# Fitting a minibinder to nucleoid-associated protein HKO67_14205

The chemical problem at this site is how to cover a long, greasy surface interrupted by polar groups. The target, nucleoid-associated protein HKO67_14205 from Bacteroidota, presents methionines, leucines and phenylalanines on both helices and loops, mixed with glutamines, charges and exposed backbone. The binder is a 70-residue minibinder that meets it with two helices.

Target sequence: MFGDLMGMMGKIQETQKKVEETKERLNSVLIDEASSDGLLKVTITANRKIKDVVIAEELLNDKDQLQDYLVMVLNNAIERATKTHETELAAVAKDGMPDIPGLDGFK

Starting binder: SINYSLSELRRMKKQAKADKKAAQKRLKAALKENGNNPKSAGARIQQSKIDLYTMILADIDEQIARKEAQ

Computed backbone of the complex, before any changes:
């Protein structure tokens, strides 16, 4: 029993390290989100860090329109980044996590 | 089975309790980062560690009880 529990803890710790390593790699995964007309473009990492915002000259003429574009495109970018983040980390965690007898765990 | 001394078991217990507490703290942080989603990879890993340390601590306590009964 004790030796099996320590072996399971070792697998969990290895998986946690792999998840953390994958999370570091996600700093380099870029997601480009844009308005449908291409007038506002945002680049965000899969860790939800905004790297760039590109605003077409046309949007600079109407403050309210620019604000509406920003809210929409930024929220969409955050949603896509979050989905990519969770998908990548969940896959690594699922592959590495042991079954723990008597507990529901990842099942 | 490995035969740990009482001194070793008590040290292992102290360490496992500290590690469980650290996992509880990391679970709280992971939930805060992910909008309180307990199904995120980070939260599920920390919950699994908490559950497993709980089982390890119970096993250590059993071993201590056996040695104290000698």
């Amino acid at each position: 029993m004790f030796g099996d529990l320590m072996g399971m803890m070792g697998k969990i710790q290895e998986t946690q390290k792999k998840v953390e390593e994958t999370k570091e790699r996600l700093n380099s995964v870029l997601i480009d989100e844009a308005s449908s007309d291409g007038l506002l473009k945002v680049t965000i990492t899969a860790n939800r860090k905004i790297k760039d915002v590109v605003i077409a000259e046309e949007l600079l003429n109407d403050k309210d329109q620019l604000q509406d574009y920003l809210v929409m495109v930024l929220n969409n970018a955050i949603e896509r980044a979050t989905k990519t983040h969770e998908t990548e980390l969940a896959a690594v965690a699922k592959d590495g996590m042991p079954d723990i007898p008597g507990l529901d765990g990842f099942k | 089975s490995i035969n740990y001394s009482l001194s070793e078991l008590r040290r292992m217990k102290k360490q496992a309790k500290a590690d469980k507490k650290a996992a509880q703290k990391r679970l709280k942080a992971a939930l805060k980062e992910n909008g309180n989603n307990p199904k995120s990879a980070g939260a599920r890993i920390q919950q699994s560690k908490i559950d497993l340390y709980t089982m390890i601590l119970a096993d250590i306590d059993e071993q201590i009880a056996r040695k104290e009964a000698q």

All structures and binding effects here are predicted by computation, and none has been measured. Each variant carries swaps chosen by a script and is compared with the template, meaning the best design so far. Swaps are always in the binder, and target residues are labelled as such.

At the start, binder helix 2 makes most of the contacts, running from target L89 and F106, past target Q16 and M9, to target F2. Helix 1 adds a salt bridge from binder E33 to target K23.

## The two ends of helix 2 and the target's loops

A41V with I60L gives a predicted gain. Binder A41 packs only against target L89, whereas valine also reaches target V19, A90 and F106 and makes a backbone hydrogen bond to target E86. Binder L60 meets target F2 just as isoleucine does. Better filling around the valine is the likelier explanation, though neither swap is tested alone. Both enter the template.

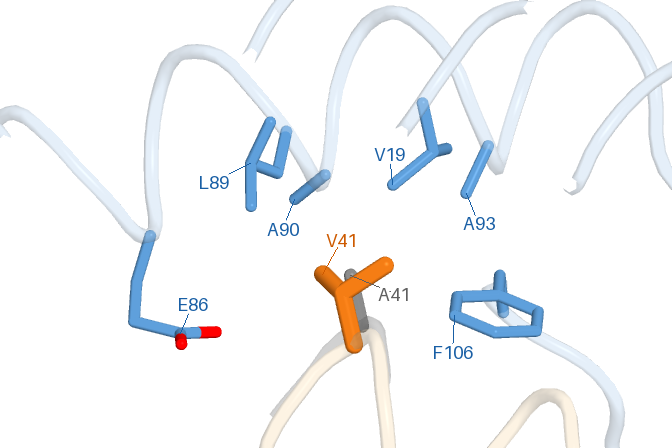
A41V among target V19, E86, L89, A90, A93 and F106, with the old side chain gray, the new one orange and target residues blue. Here and below, any dashes link polar atoms that lie close in one sampled model; the description keeps to bonds found in a majority of the models.

E33D with S48K leaves predicted binding about the same. The lysine reaches farther than serine, lying against target I12 and I100 and hydrogen bonding to the backbone of target P98. The shorter aspartate, however, gives up the salt bridge to target K23. These effects may cancel, and neither swap is kept.

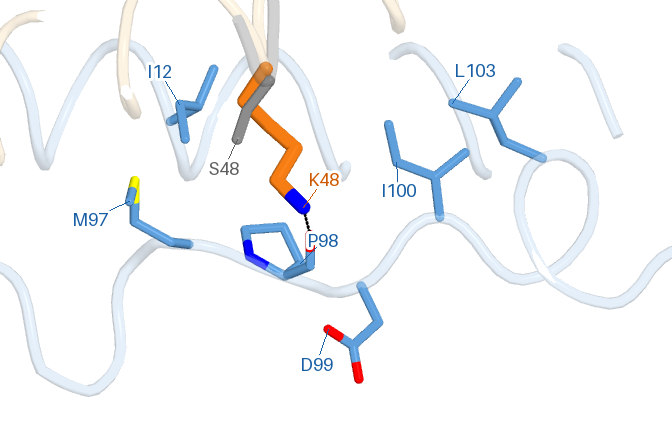
S48K with target I12, M97, P98, D99, I100 and L103.

For R44F with Q63V, the predicted effect is negative. Phenylalanine packs against target M97, G105 and F106 but cannot make arginine's hydrogen bond to the backbone of target G105. Binder position 63 loses its faint contact with target F2, and binder V41 loses its hydrogen bond. Either swap could be responsible.

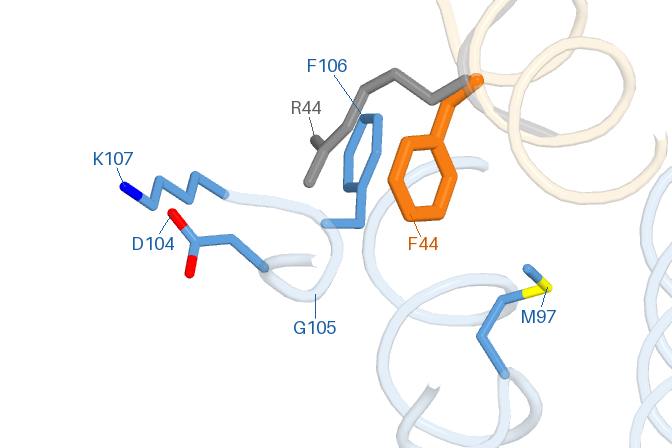
R44F beside target M97, D104, G105, F106 and K107.

Q46M, M55R and I56T together bring a large predicted loss. Binder I56 covers target F2, L5 and M6, while the smaller, polar threonine keeps only the first. Methionine drops the hydrogen bond to target Q16. Arginine finds the backbone of target P101 but places a charge near two leucines. Poorer cover of the greasy patch is a plausible cause.

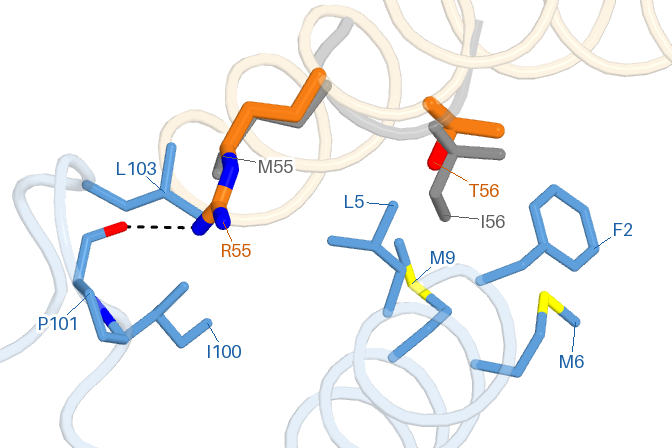
M55R and I56T with target F2, L5, M6, M9, I100, P101 and L103.

R44F with Q46E makes little predicted difference, so the template stands. Glutamate preserves the hydrogen bond to target Q16, and phenylalanine again trades a backbone hydrogen bond for packing. R44F is therefore tolerable with this partner, which suggests either that Q63V contributes to the earlier loss or that Q46E compensates here.

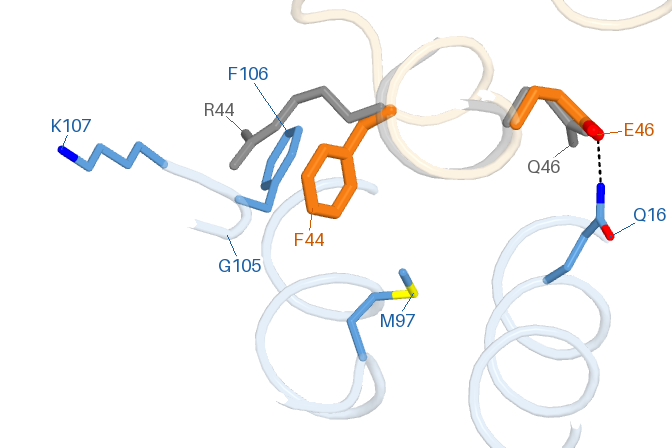
R44F and Q46E with target Q16, M97, G105, F106 and K107.

## Helix 2 along the target's N-terminal region

D51W alone is predicted to be neutral and is not kept. Aspartate rests against target L103, and tryptophan instead contacts target I100 and P101, while binder I45 loses target F106. The large ring seems to rearrange the packing without improving it.

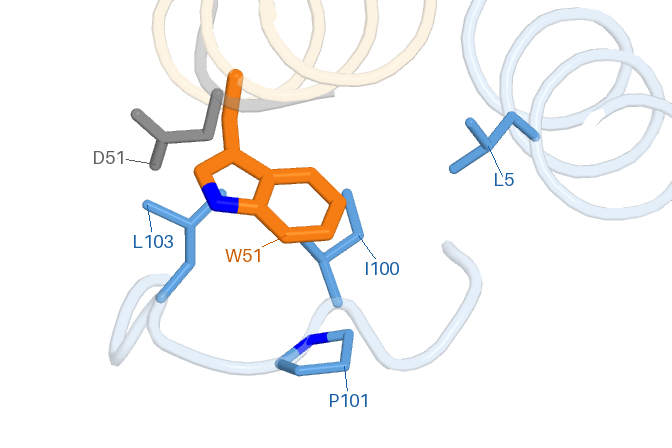
D51W near target L5, I100, P101 and L103.

Y53M with D59G is predicted to weaken binding. Methionine retains tyrosine's contact with target M9, but glycine only grazes target F2, which aspartate packs against. Glycine also tends to destabilize helices, making it the more likely culprit.

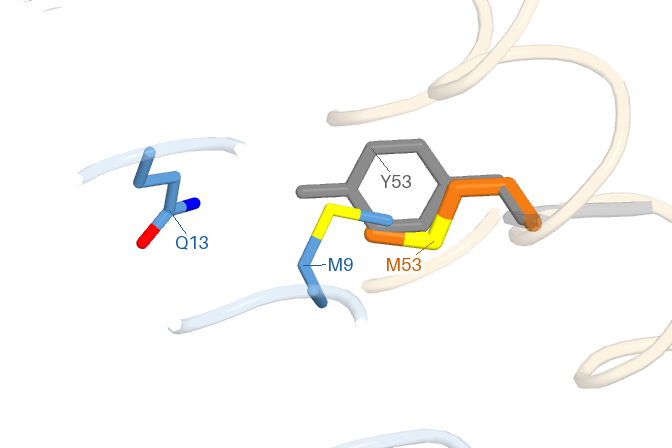
Y53M beside target M9 and Q13.

Combining R44I, Q46E and L60D produces a predicted loss. Isoleucine keeps target F106 but loses the hydrogen bond to target G105, and glutamate still bonds to target Q16. Aspartate largely abandons leucine's contact with target F2. A carboxylate is a poor substitute for leucine against an aromatic ring, although its share of the loss is unknown.

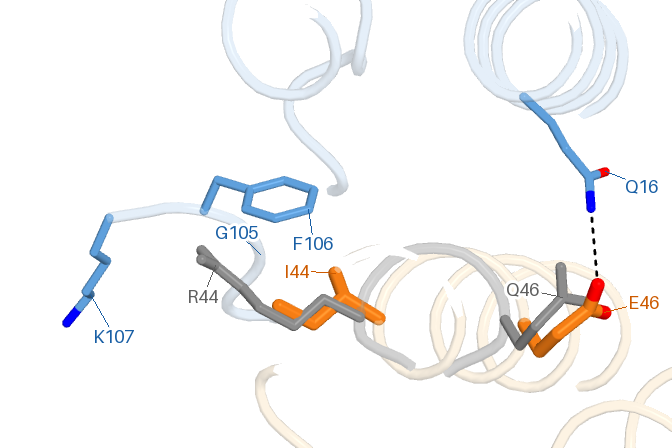
R44I and Q46E with target Q16, G105, F106 and K107.

D59I by itself has a negative predicted effect. Isoleucine keeps target F2 and adds target L5, which looks attractive locally. Yet binder L52 loses target L5, binder I56 loses target F2, and binder V41 loses target V19. The new hydrophobic side chain may be competing with its neighbors for the same partners.

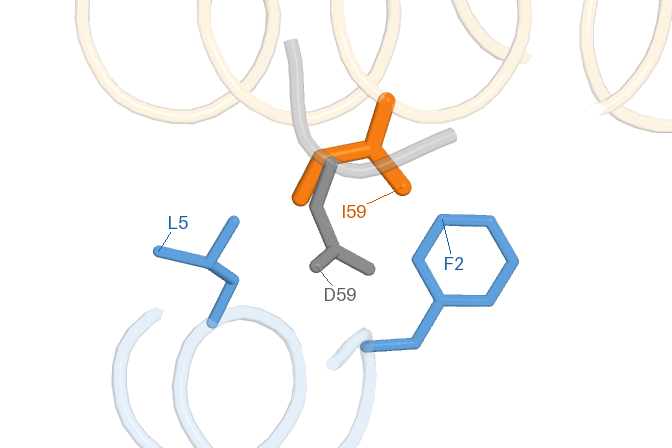
D59I next to target F2 and L5.

With Y53L, predicted binding is essentially unchanged, and tyrosine stays in the template. Both side chains lie against target M9, so that contact appears to need neither the hydroxyl nor the ring.

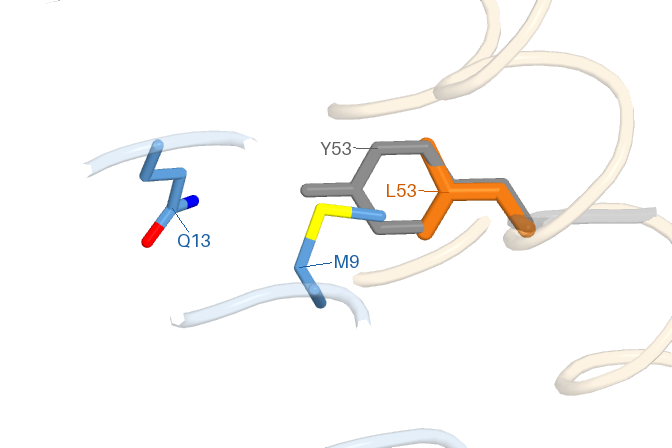
Y53L with target M9 and Q13.

L52Q is predicted to strengthen binding and joins the template. Leucine contacts target L5, M8 and M9, whereas glutamine sits against target I12, and the binder settles into a different position. Binder Y4 and M12 both leave target F2: the tyrosine now meets target M6 and hydrogen bonds to target D4, and the methionine meets target L5. The benefit probably comes from this wider rearrangement.

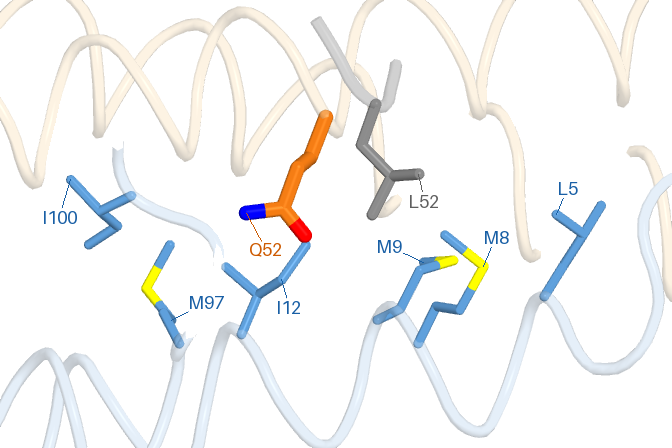
L52Q among target L5, M8, M9, I12, M97 and I100.

I56T with Q63E causes a large predicted loss. In the new arrangement binder I56 covers target L5, M8 and M9, and threonine holds only the last of these. Glutamate loses position 63's marginal contact with target L5. As in the earlier I56T variant, reduced hydrophobic packing looks like the main problem.

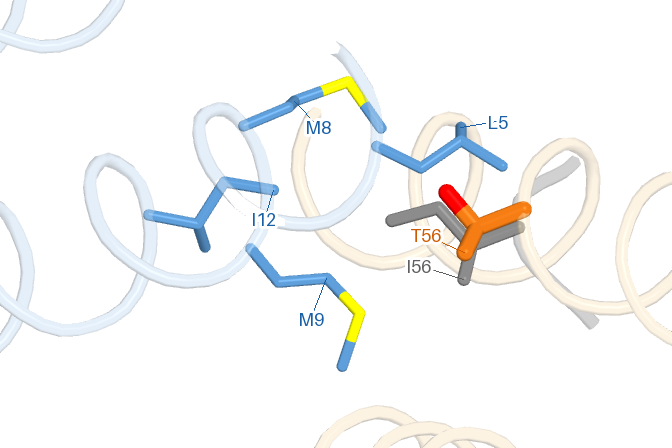
I56T with target L5, M8, M9 and I12.

For E33F, R44K and Q52H, the predicted effect is strongly negative. Phenylalanine exchanges the salt bridge to target K23 for contacts with target R48 and H85. Lysine touches target F106 but lacks arginine's hydrogen bonds to the backbone of target P101 and G102. Histidine contacts target M9 as well as I12. The binder also moves, returning its Y4 and M12 to target F2, which may undo the benefit of L52Q.

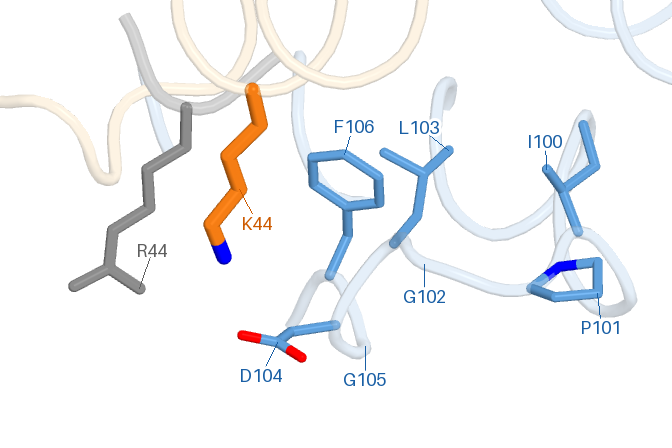
R44K beside the target loop from I100 to F106.

Y53W with D59E yields a predicted gain, and both are carried forward. Tyrosine in this template touches only target I12, while tryptophan spans target M9, I12 and Q13. Glutamate preserves aspartate's charge and its contacts with target F2 and L5. The broader ring is the visible difference, but glutamate's greater preference for helices could also help.

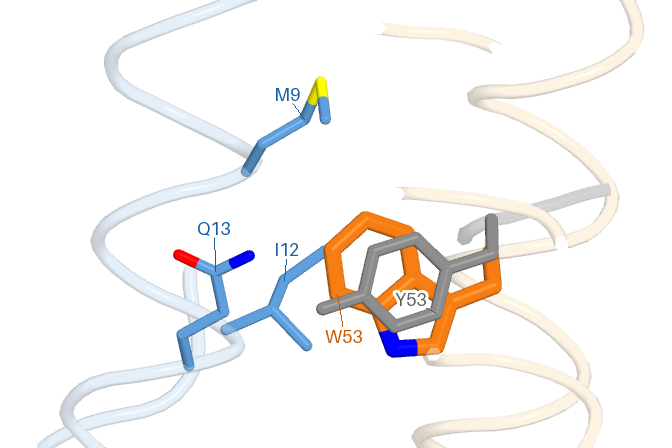
Y53W against target M9, I12 and Q13.

## Helix 1 and the adjoining face of helix 2

R26L with L60W is predicted to weaken binding greatly. On helix 1, leucine keeps arginine's contact with target Q16. On helix 2, position 60 moves from target L5 to target F2, M6 and M9. Meanwhile binder I2 loses target D4, binder Y4 loses its hydrogen bond to target M6, and binder M12 loses target L5. The bulky tryptophan may displace these existing contacts.

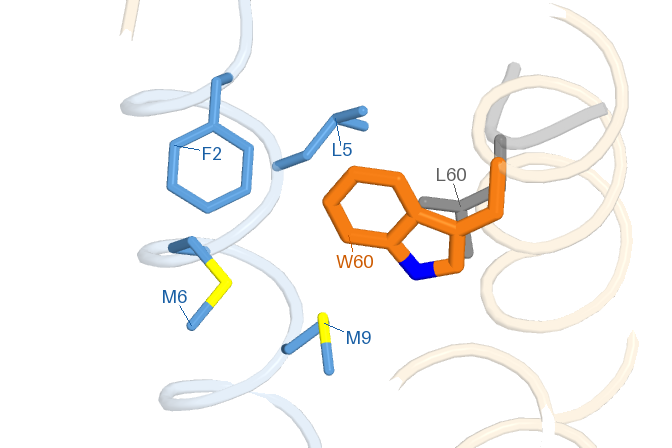
L60W among target F2, L5, M6 and M9.

I2V, K49D and E59L add up to a predicted loss. Valine, in the binder's opening loop, hardly reaches target D4, which isoleucine packs against. Aspartate keeps target M97 but loses lysine's contact with target Q16 and its hydrogen bond to the backbone of target I12. Leucine retains target L5 but not F2. All three shed contacts, so the blame cannot be assigned.

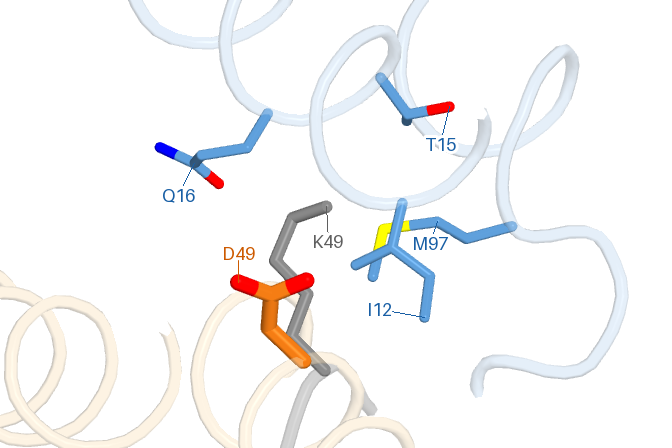
K49D with target I12, T15, Q16 and M97.

The predicted effect of R26F, S48T and M55A is positive, and all three enter the template. Phenylalanine takes arginine's place against target Q16. Threonine extends serine's contact with target M97 to target G105 and F106. Alanine mostly withdraws from target I100 and L103, while binder I56 picks up target I100. The target's loop may fit more closely this way, though no swap is isolated.

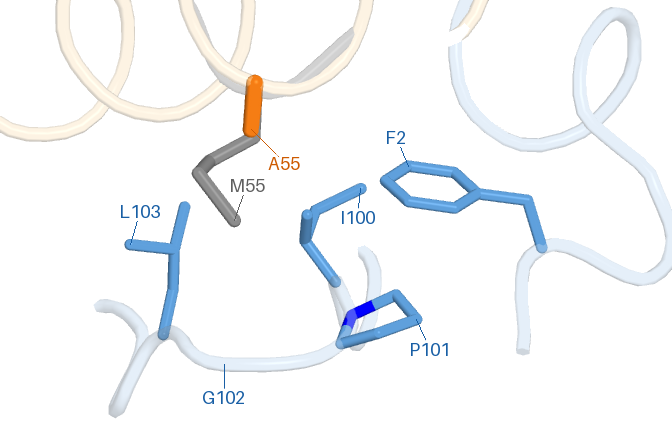
M55A near target F2, I100, P101, G102 and L103.

T48K brings no appreciable predicted change, so threonine remains. Lysine keeps target M97 and F106 and trades the contact with target G105 for a hydrogen bond to the backbone of target D104. The cost of ordering a long, flexible side chain may offset that bond.

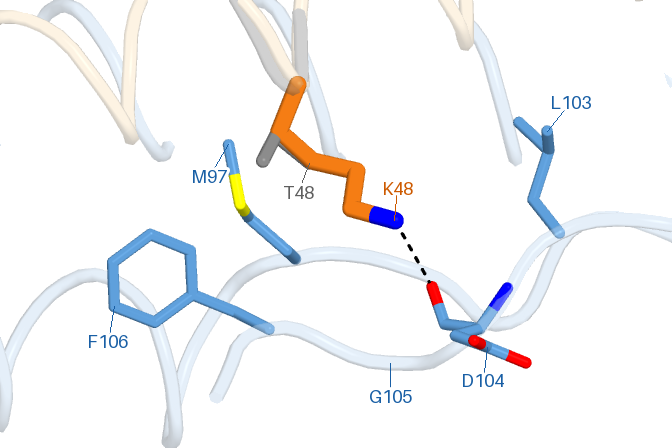
T48K with target M97, L103, D104, G105 and F106.

M12Q with N34K, both on helix 1, results in a large predicted loss. Binder M12 covers target L5, M6 and M9, whereas polar glutamine keeps only target M6. Lysine replaces asparagine's hydrogen bond to target R48 with a positive charge close to that arginine. Lost packing and charge repulsion could both contribute.

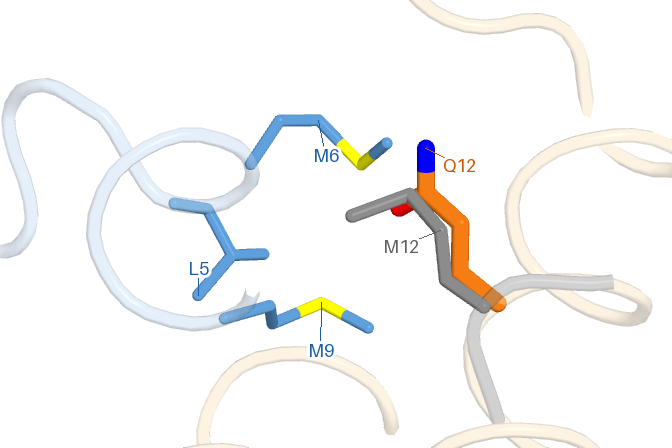
M12Q beside target L5, M6 and M9.

## The whole interface

The best design carries R26F, A41V, S48T, L52Q, Y53W, M55A, D59E and I60L. It shows a large predicted gain over the start, and its interface is modelled with confidence.

Final binder: SINYSLSELRRMKKQAKADKKAAQKFLKAALKENGNNPKSVGARIQQTKIDQWTAILAELDEQIARKEAQ

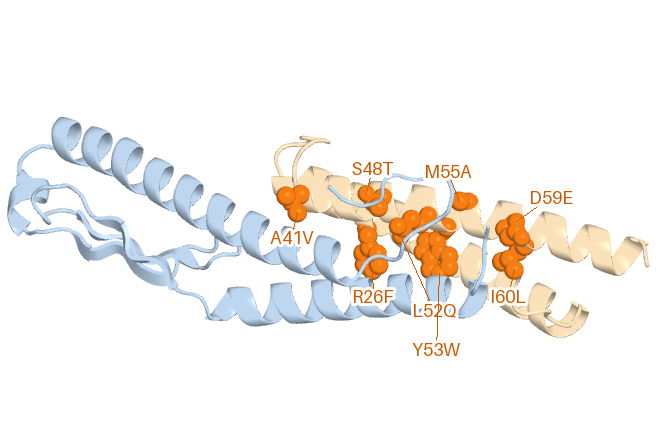
The final complex, with the target pale blue, the binder pale orange and side chains that differ from the start as orange spheres.

The predictions favor hydrophobic cover in two areas. Binder Y4, M12, W53, I56 and L60 gather around target L5, M6, M9 and I12. Binder V41, I45 and T48 supply compact, branched side chains to the patch formed by target L89, A90, A93, M97 and F106. Most swaps here come in groups, so the individual preferences are inferences.

Between and beside these areas, the predictions favor polar side chains. Glutamine at binder position 52 is the only predicted gain traced to a single swap, and in the final model it hydrogen bonds to the backbone of target P98. Binder Q46 and K49 bond to target Q16, binder E33 pairs with target K23, and binder N34 bonds to target R48. An acidic residue is preferred at binder position 59, since every variant that removes it shows a predicted loss.

The predictions disfavor variants with polar replacements at binder positions 12 or 56, aspartate or tryptophan at 60, or a positive charge facing target R48. Added hydrophobic bulk is not enough on its own, and it appears to suit this target best where it reaches more surface without taking partners from its neighbors.